How do you grip a surface where acidic and basic side chains sit side by side, with only scattered hydrophobic residues among them? A charge that suits one neighbor can repel the next, while a nonpolar group risks stripping water from a charge without offering it a partner. That is the problem facing an antibody Fv at this largely helical site on a bacterial DUF4242 domain-containing protein.

The target sequence is: MPKFVIERDLSPGQVPSDDQIREDSLKSLQVLRELGPETQWIQGYVTDDKIYCIYYAPDESLVLEHARRGGFRADRVTAVRRLLDPTNFQ

The starting Fv is: VH: QVQLVQSGAEVKKPGASVKVSCKASGYDSKYGFSHWVRQAPGQGLEWMGEIRLRNGKTNYNEKFNTRVTMTRDTSTSTVYMELSSLRSEDTAVYYCVLSEFVTIRDLKQYWGQGTTVTVSS VL: DIQLTQSPSFLSASVGDRVTITCSASTSVRNLEWYQQKPGKAPKLLIYTVDGLQSGVPSRFSGSGSGTEFTLTISSLQPEDFATYYCHQIYGPTVTFGQGTKLEIK

Co-folded model of the target and the binder:
Amino acid sequence: MPKFVIERDLSPGQVPSDDQIREDSLKSLQVLRELGPETQWIQGYVTDDKIYCIYYAPDESLVLEHARRGGFRADRVTAVRRLLDPTNFQ
Amino acid sequence: QVQLVQSGAEVKKPGASVKVSCKASGYDSKYGFSHWVRQAPGQGLEWMGEIRLRNGKTNYNEKFNTRVTMTRDTSTSTVYMELSSLRSEDTAVYYCVLSEFVTIRDLKQYWGQGTTVTVSS
Amino acid sequence: DIQLTQSPSFLSASVGDRVTITCSASTSVRNLEWYQQKPGKAPKLLIYTVDGLQSGVPSRFSGSGSGTEFTLTISSLQPEDFATYYCHQIYGPTVTFGQGTKLEIK
Repeated sequence: MPKFVIERDLSPGQVPSDDQIREDSLKSLQVLRELGPETQWIQGYVTDDKIYCIYYAPDESLVLEHARRGGFRADRVTAVRRLLDPTNFQ
Repeated sequence: QVQLVQSGAEVKKPGASVKVSCKASGYDSKYGFSHWVRQAPGQGLEWMGEIRLRNGKTNYNEKFNTRVTMTRDTSTSTVYMELSSLRSEDTAVYYCVLSEFVTIRDLKQYWGQGTTVTVSS
Repeated sequence: DIQLTQSPSFLSASVGDRVTITCSASTSVRNLEWYQQKPGKAPKLLIYTVDGLQSGVPSRFSGSGSGTEFTLTISSLQPEDFATYYCHQIYGPTVTFGQGTKLEIK
């Protein structure tokens, strides 16, 4: 299953509140149910100027369709070529 | 060059079924969604449902859920919409639509020419 | 279900005018799209993601809004802009269009 990193830009000083994160996450999960089980949200990382989301999806177009339906930004979508995990280098 | 070509006009009686075809000539991808939208004479647009070309998964408008079936044939790049138990209010032009993001800023969307379905006694 | 109500239903304006069409949703929506349809033709997507201009659409078209209120603006009306305009929302299992706004040129 291909994995994608999605970057979602934030305006300066616009880090979402916990309530906004909850609402956005619930909306994202509803859209994922409509798109089907091939698209899975793994994790999201909120920073001062971006949200980085990690998804499994069969293709980039489905990641973009999720963003379109949910009203989420998708400023850059990058396919993951390899995972680096320290436990694999013990 | 992608073109969506739909089957010809149909005249049906109430209670019958209609199956409209939509062939996507020149479309080489299977990652898109196909939608069906209808428009009754002098009226606005109404979304009927969608089918994912990759796997055939469908999502239907609740209004049509018991009467509509969408299928696709990947070998001929053709999608179908079948509407059963036809009523006079189903008289409309039926459009197929094909939609696929290629990149963030490149949403490809193609519309068929429309198929007129007339339901009359 | 989400109801989309456009205002006005009919609008007459002159070439060069600034035209604004509104779309009100019965509940808050995160995404709204705008379509143009000319008589006898299939609809054409103008704006996706509230304010994203579709490729090949002239820059005189713009979208804005949030929550329950959204607008389509044509900054300087051209003769080819004579059409019916629809707002459209694709949230969840309910996908709806507004009733349409017919724009005629004086």

Numbering is sequential along each chain and follows no antibody scheme. Every structure here is computed, and the binding outcomes are inferred from those structures, never measured.

The first step puts tyrosine in place of light-chain Asn31. The variant is predicted to bind worse and is dropped. Neither it nor the starting Fv can be placed reliably on the target, so there are no contacts to explain the difference.

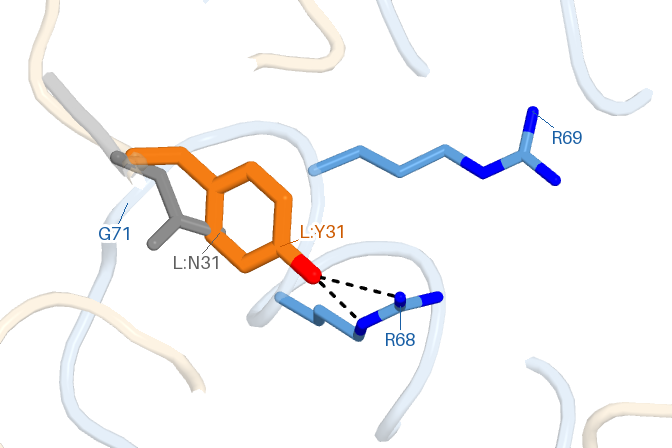
Tyrosine (orange) in place of light-chain Asn31 (gray), with target Arg68, Arg69 and Gly71 (blue). Here and below, any dashes link polar atoms that lie close in one sampled model; only those that persist from model to model count as bonds in the text.

Step two combines tyrosine in place of heavy-chain Phe33, asparagine in place of heavy-chain Arg54 and tyrosine in place of light-chain Ile90. Predicted affinity is lower, so the starting Fv remains the working design. The binding mode is still too uncertain to interpret.

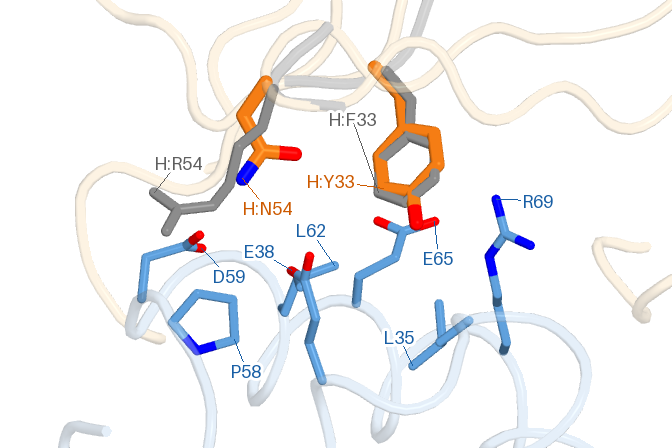
Tyrosine at heavy-chain 33 and asparagine at 54, with target Leu35, Glu38, Pro58 and Leu62.

Step three, serine in place of heavy-chain Thr103 in CDR-H3, is predicted to be beneficial and is kept. The Fv now settles into a defined position, with the serine just grazing target Glu60 and Leu64. Such light contact hardly explains the gain. Losing threonine's branching methyl group may let the loop sit more comfortably.

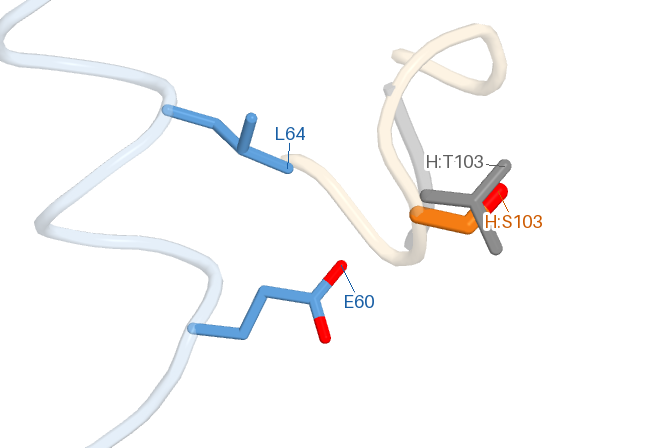
Serine in place of heavy-chain Thr103, with target Glu60 and Leu64.

Step four puts leucine in place of heavy-chain Arg52 and valine in place of heavy-chain Ile104. The result is a better predicted binder, and both edits carry forward. The arginine forms a salt bridge with target Glu38 and rests on Leu62, whereas leucine only brushes target Leu35 and Leu62. Valine keeps isoleucine's contacts with target Arg76 and Val77 but leaves Leu64. Elsewhere, heavy-chain Lys57 gains a hydrogen bond to the backbone of target Arg33, and heavy-chain Arg105 a salt bridge with target Asp75. These may outweigh the lost ion pair, though neither edit can be credited alone.

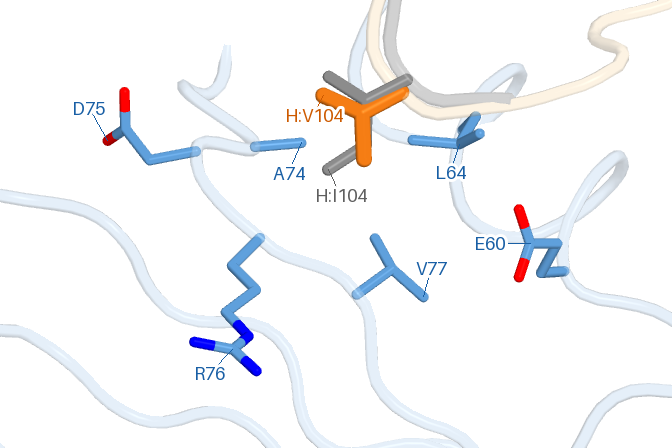
Valine in place of heavy-chain Ile104, with target Leu64, Asp75, Arg76 and Val77.

Step five brings phenylalanine in place of heavy-chain Arg54 and tyrosine in place of light-chain Asn31. Predicted affinity is higher, and both join the working design. Phenylalanine lies against target Glu38 and Pro58 as arginine does, minus the salt bridge to Glu38. Tyrosine trades a hydrogen bond to the backbone of target Arg68 for packing against Arg68 and Gly71. Meanwhile, heavy-chain Leu52 settles onto target Leu35, and heavy-chain Asn55 hydrogen-bonds to target Glu38 and the Leu35 backbone, so the glutamate still has a polar partner. The same tyrosine is unfavorable alone in step one, suggesting that either its context matters or the phenylalanine drives the gain.

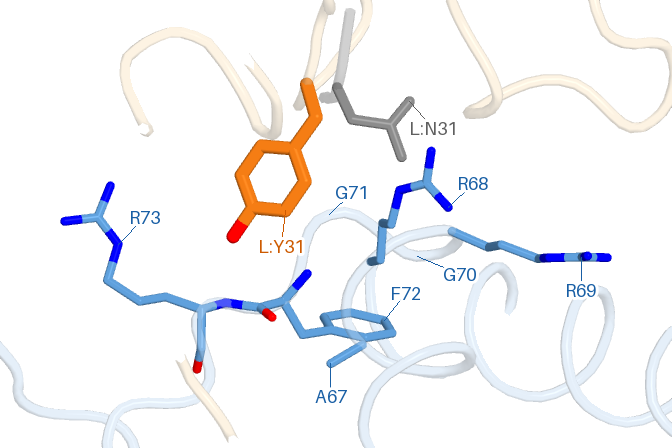
Tyrosine in place of light-chain Asn31, with target Arg68, Gly71 and Arg73.

Step six makes three heavy-chain edits: histidine in place of Tyr31, isoleucine in place of Val104 and valine in place of Leu107. This variant is predicted to bind far worse and is discarded. In the working design, the tyrosine contacts target Pro58 and Asp59, the valine now meets target Leu64 and Asp75, and the leucine leans on target Arg68. The variant has no dependable placement. A short, branched valine at heavy-chain 107 might fail to reach the arginine, but that edit is not isolated.

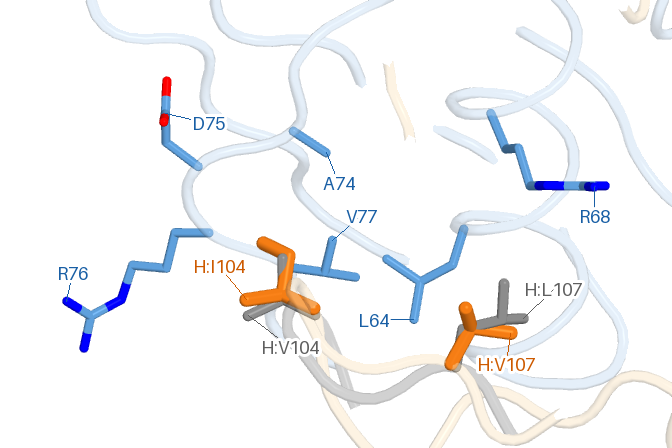
Isoleucine at heavy-chain 104 and valine at 107, with target Leu64, Arg68 and Asp75.

Step seven puts aspartate in place of heavy-chain Tyr31, lysine in place of light-chain Arg30 and valine in place of light-chain Pro93. Together they are expected to hurt badly, and none is kept. Light-chain Arg30, although near target Arg8, pairs with target Asp24, packs against Gly71 and hydrogen-bonds to that glycine's backbone. The proline only skims target Gln30 and Glu34. With the edits, the docking becomes uncertain. Lysine may not reproduce arginine's reach and bonding, and the new aspartate could repel target Asp59.

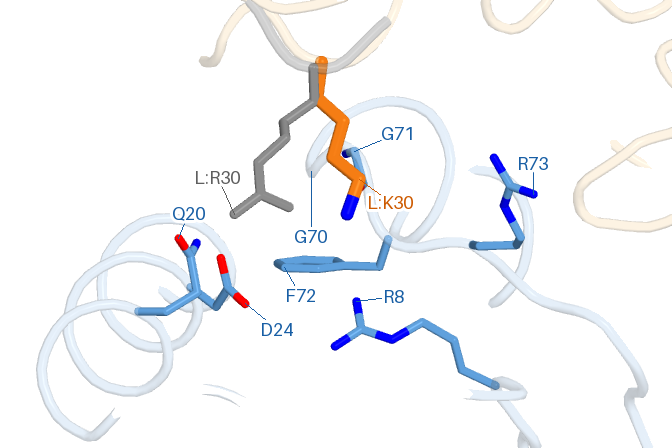
Lysine in place of light-chain Arg30, overlaid on the earlier pose, with target Arg8, Asp24 and Gly71.

Step eight, leucine in place of heavy-chain Lys108, is predicted to be strongly deleterious, so lysine stays. It has no lasting contact with the target, yet without it the complex is no longer well defined. Direct contacts do not explain this, though a role in shaping CDR-H3 is possible.

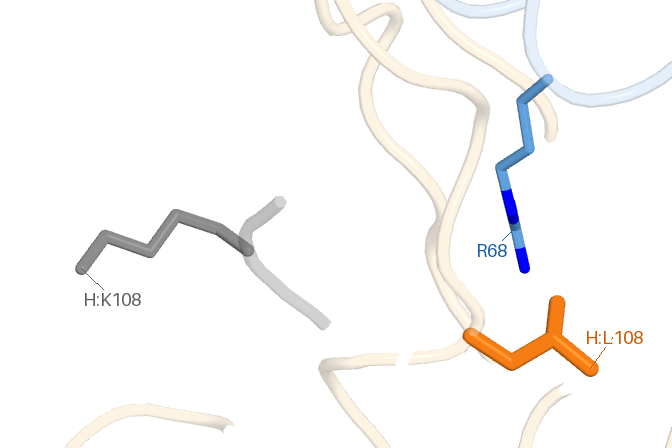
Leucine in place of heavy-chain Lys108, overlaid on the earlier pose, with target Arg68.

Step nine pairs histidine in place of heavy-chain Tyr31 with asparagine in place of light-chain Tyr31. The pair is predicted to be neutral, and the working design stands. Histidine retains the contact with target Asp59 but loses Pro58. Asparagine gives up tyrosine's packing and restores the hydrogen bond to the backbone of target Arg68, a residue that light-chain Thr49 now also contacts. Unless the effects cancel, neither tyrosine seems essential, and histidine alone is an unlikely cause of step six's result.

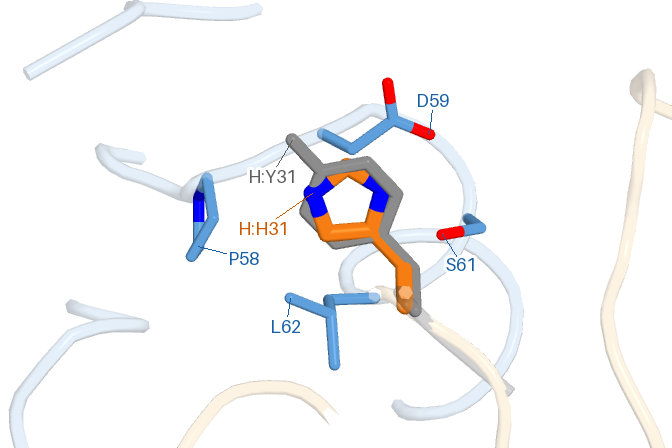
Histidine in place of heavy-chain Tyr31, with target Pro58 and Asp59.

Step ten tries glutamate in place of heavy-chain Tyr31, tyrosine in place of heavy-chain Phe101 and tyrosine in place of light-chain Gly92. This is a far poorer predicted binder and is set aside. The phenylalanine nestles among target Ser61, Leu64, Glu65 and Arg68, and the glycine lightly touches target Lys27 and Gln30. The variant yields no trustworthy arrangement. An acid beside target Asp59, a hydroxyl in a snug site and bulk replacing glycine are all plausible causes.

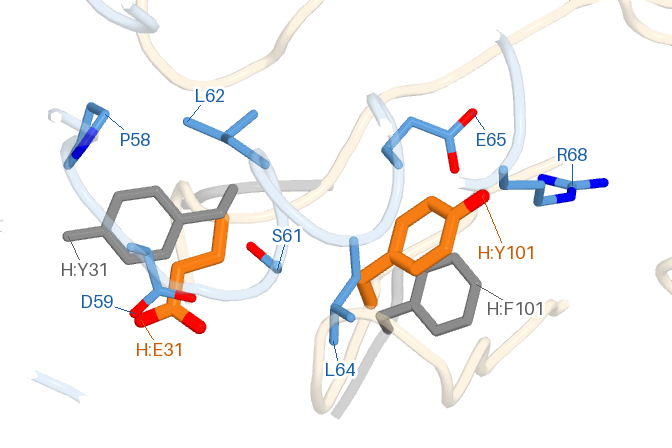
Tyrosine at heavy-chain 101 and glutamate at 31, overlaid on the earlier pose, with target Asp59, Leu64, Glu65 and Arg68.

Step eleven puts tyrosine in place of heavy-chain Asn55 and tryptophan in place of light-chain Tyr91. Predicted affinity is lower, and neither edit is retained. Tryptophan preserves the packing against target Lys27 and Gly70 and the hydrogen bond from its own backbone to Lys27. The new tyrosine, however, sits only loosely by target Leu35, Gly36 and Glu38, without asparagine's hydrogen bonds. That loss is the likelier cause, and an added contact between light-chain Thr49 and target Arg68 apparently does not offset it.

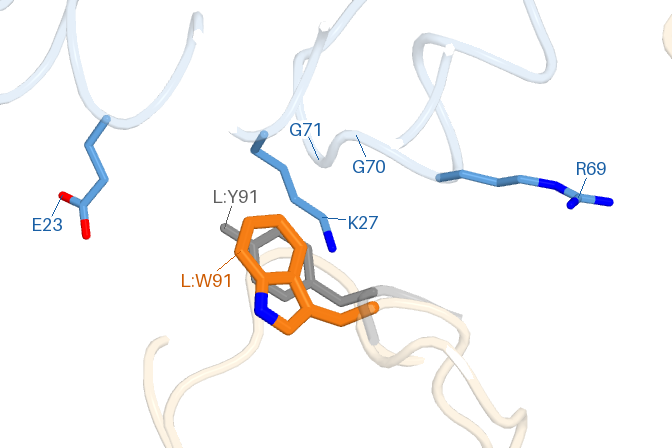
Tryptophan in place of light-chain Tyr91, with target Lys27 and Gly70.

Step twelve combines isoleucine in place of heavy-chain Ser34, phenylalanine in place of heavy-chain Leu107 and valine in place of light-chain Ile90. The variant is predicted to bind better and becomes the working design. Before and after, heavy-chain 34 has no persistent target contact, heavy-chain 107 lies against target Arg68, and light-chain 90 meets target Arg68 and Arg69. Heavy-chain Leu52 shifts from target Leu35 to Leu62, and light-chain Thr49 picks up target Arg68. An aromatic ring can pair well with arginine's flat, charged end, but subtle repacking of the Fv could equally account for the gain.

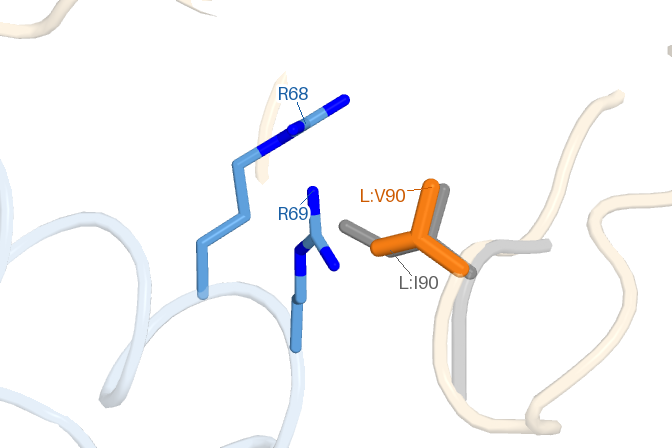
Valine in place of light-chain Ile90, with target Arg68 and Arg69.

Step thirteen puts methionine in place of heavy-chain Leu52 and glutamate in place of heavy-chain Asn59. Predicted affinity is much lower, so both are dropped. Methionine reaches target Leu35 as well as Leu62, and heavy-chain Lys57 gains contact with target Gly36. But where asparagine packs against target Glu34 and hydrogen-bonds to its backbone, glutamate scarcely meets it, plausibly through charge repulsion. The light chain also loosens: its Thr49 loses target Arg68, its Val90 loses target Arg69, and its Tyr91 loses the hydrogen bond to target Lys27.

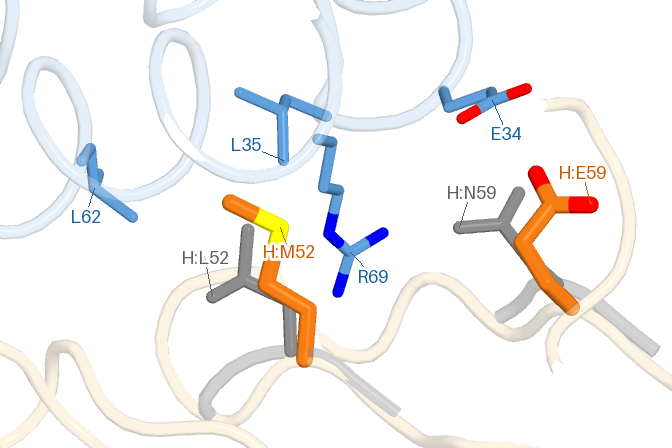
Methionine at heavy-chain 52 and glutamate at 59, with target Glu34, Leu35 and Leu62.

Step fourteen has alanine in place of heavy-chain Ser103 and leucine in place of heavy-chain Phe107. Predicted binding is about the same, and the edits are not adopted. Alanine grazes target Glu60 and Leu64 as serine does, and leucine still covers target Arg68. Heavy-chain Arg105 gains a salt bridge with target Asp75, and light-chain Tyr31 reaches target Phe72. Neither the serine hydroxyl nor the phenylalanine ring appears indispensable.

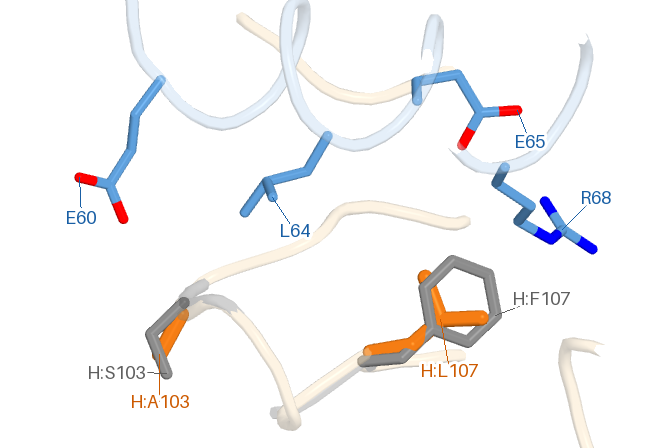
Leucine at heavy-chain 107 and alanine at 103, with target Glu60, Leu64 and Arg68.

Step fifteen puts lysine in place of heavy-chain Glu100 and proline in place of heavy-chain Val104. The combination is predicted to be neutral, leaving the working design unchanged. Lysine removes a like-charge pairing with target Asp59 and rests against target Ser61, while proline exchanges target Arg76 and Val77 for Leu64. Heavy-chain Tyr31 and Lys57 gain hydrogen bonds to the target backbone at Pro58 and Arg33, respectively, and heavy-chain Leu52 moves from target Leu62 to Leu35. Gains and losses may simply balance.

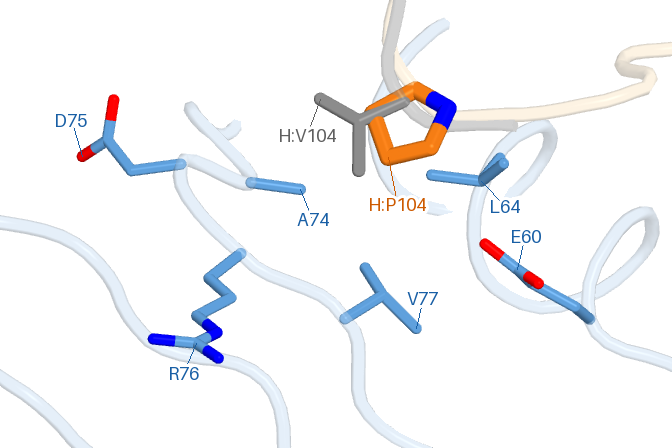
Proline in place of heavy-chain Val104, with target Leu64, Arg76 and Val77.

The best design overall comes from step twelve. It carries heavy-chain Ile34, Leu52, Phe54, Ser103, Val104 and Phe107, plus light-chain Tyr31 and Val90. It is predicted to bind far better than the starting Fv, with a confidently modelled interface.

Its sequence is: VH: QVQLVQSGAEVKKPGASVKVSCKASGYDSKYGFIHWVRQAPGQGLEWMGEILLFNGKTNYNEKFNTRVTMTRDTSTSTVYMELSSLRSEDTAVYYCVLSEFVSVRDFKQYWGQGTTVTVSS VL: DIQLTQSPSFLSASVGDRVTITCSASTSVRYLEWYQQKPGKAPKLLIYTVDGLQSGVPSRFSGSGSGTEFTLTISSLQPEDFATYYCHQVYGPTVTFGQGTKLEIK

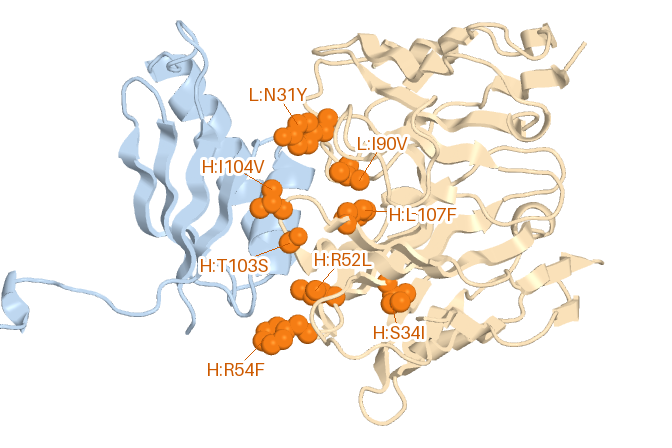
The final complex, with the target pale blue, the Fv pale orange and side chains that differ from the start as orange spheres.

For this target, the predictions favor surrounding its Arg68 and Arg69 with nonpolar and aromatic side chains: heavy-chain Phe33 and Phe101, leucine or phenylalanine at heavy-chain 107, and light-chain Val90. Acids complete the arrangement, with light-chain Glu33 pairing with target Arg68 and heavy-chain Glu50 with target Arg69. Further out, the favored designs have hydrophobic residues at heavy-chain 52 and 54, hydrogen-bonding asparagines at heavy-chain 55 and 59, and a small, unbranched residue at heavy-chain 103. They also keep light-chain Arg30 facing target Asp24 and an aromatic at light-chain 91 against target Lys27.

The predictions disfavor leucine in place of heavy-chain Lys108. With less certainty, because those edits come in combinations, they also argue against acids at heavy-chain 31 and 59, which face target Asp59 and Glu34, against valine at heavy-chain 107, and against trading a hydrogen-bonding asparagine at heavy-chain 55 for a bulky ring.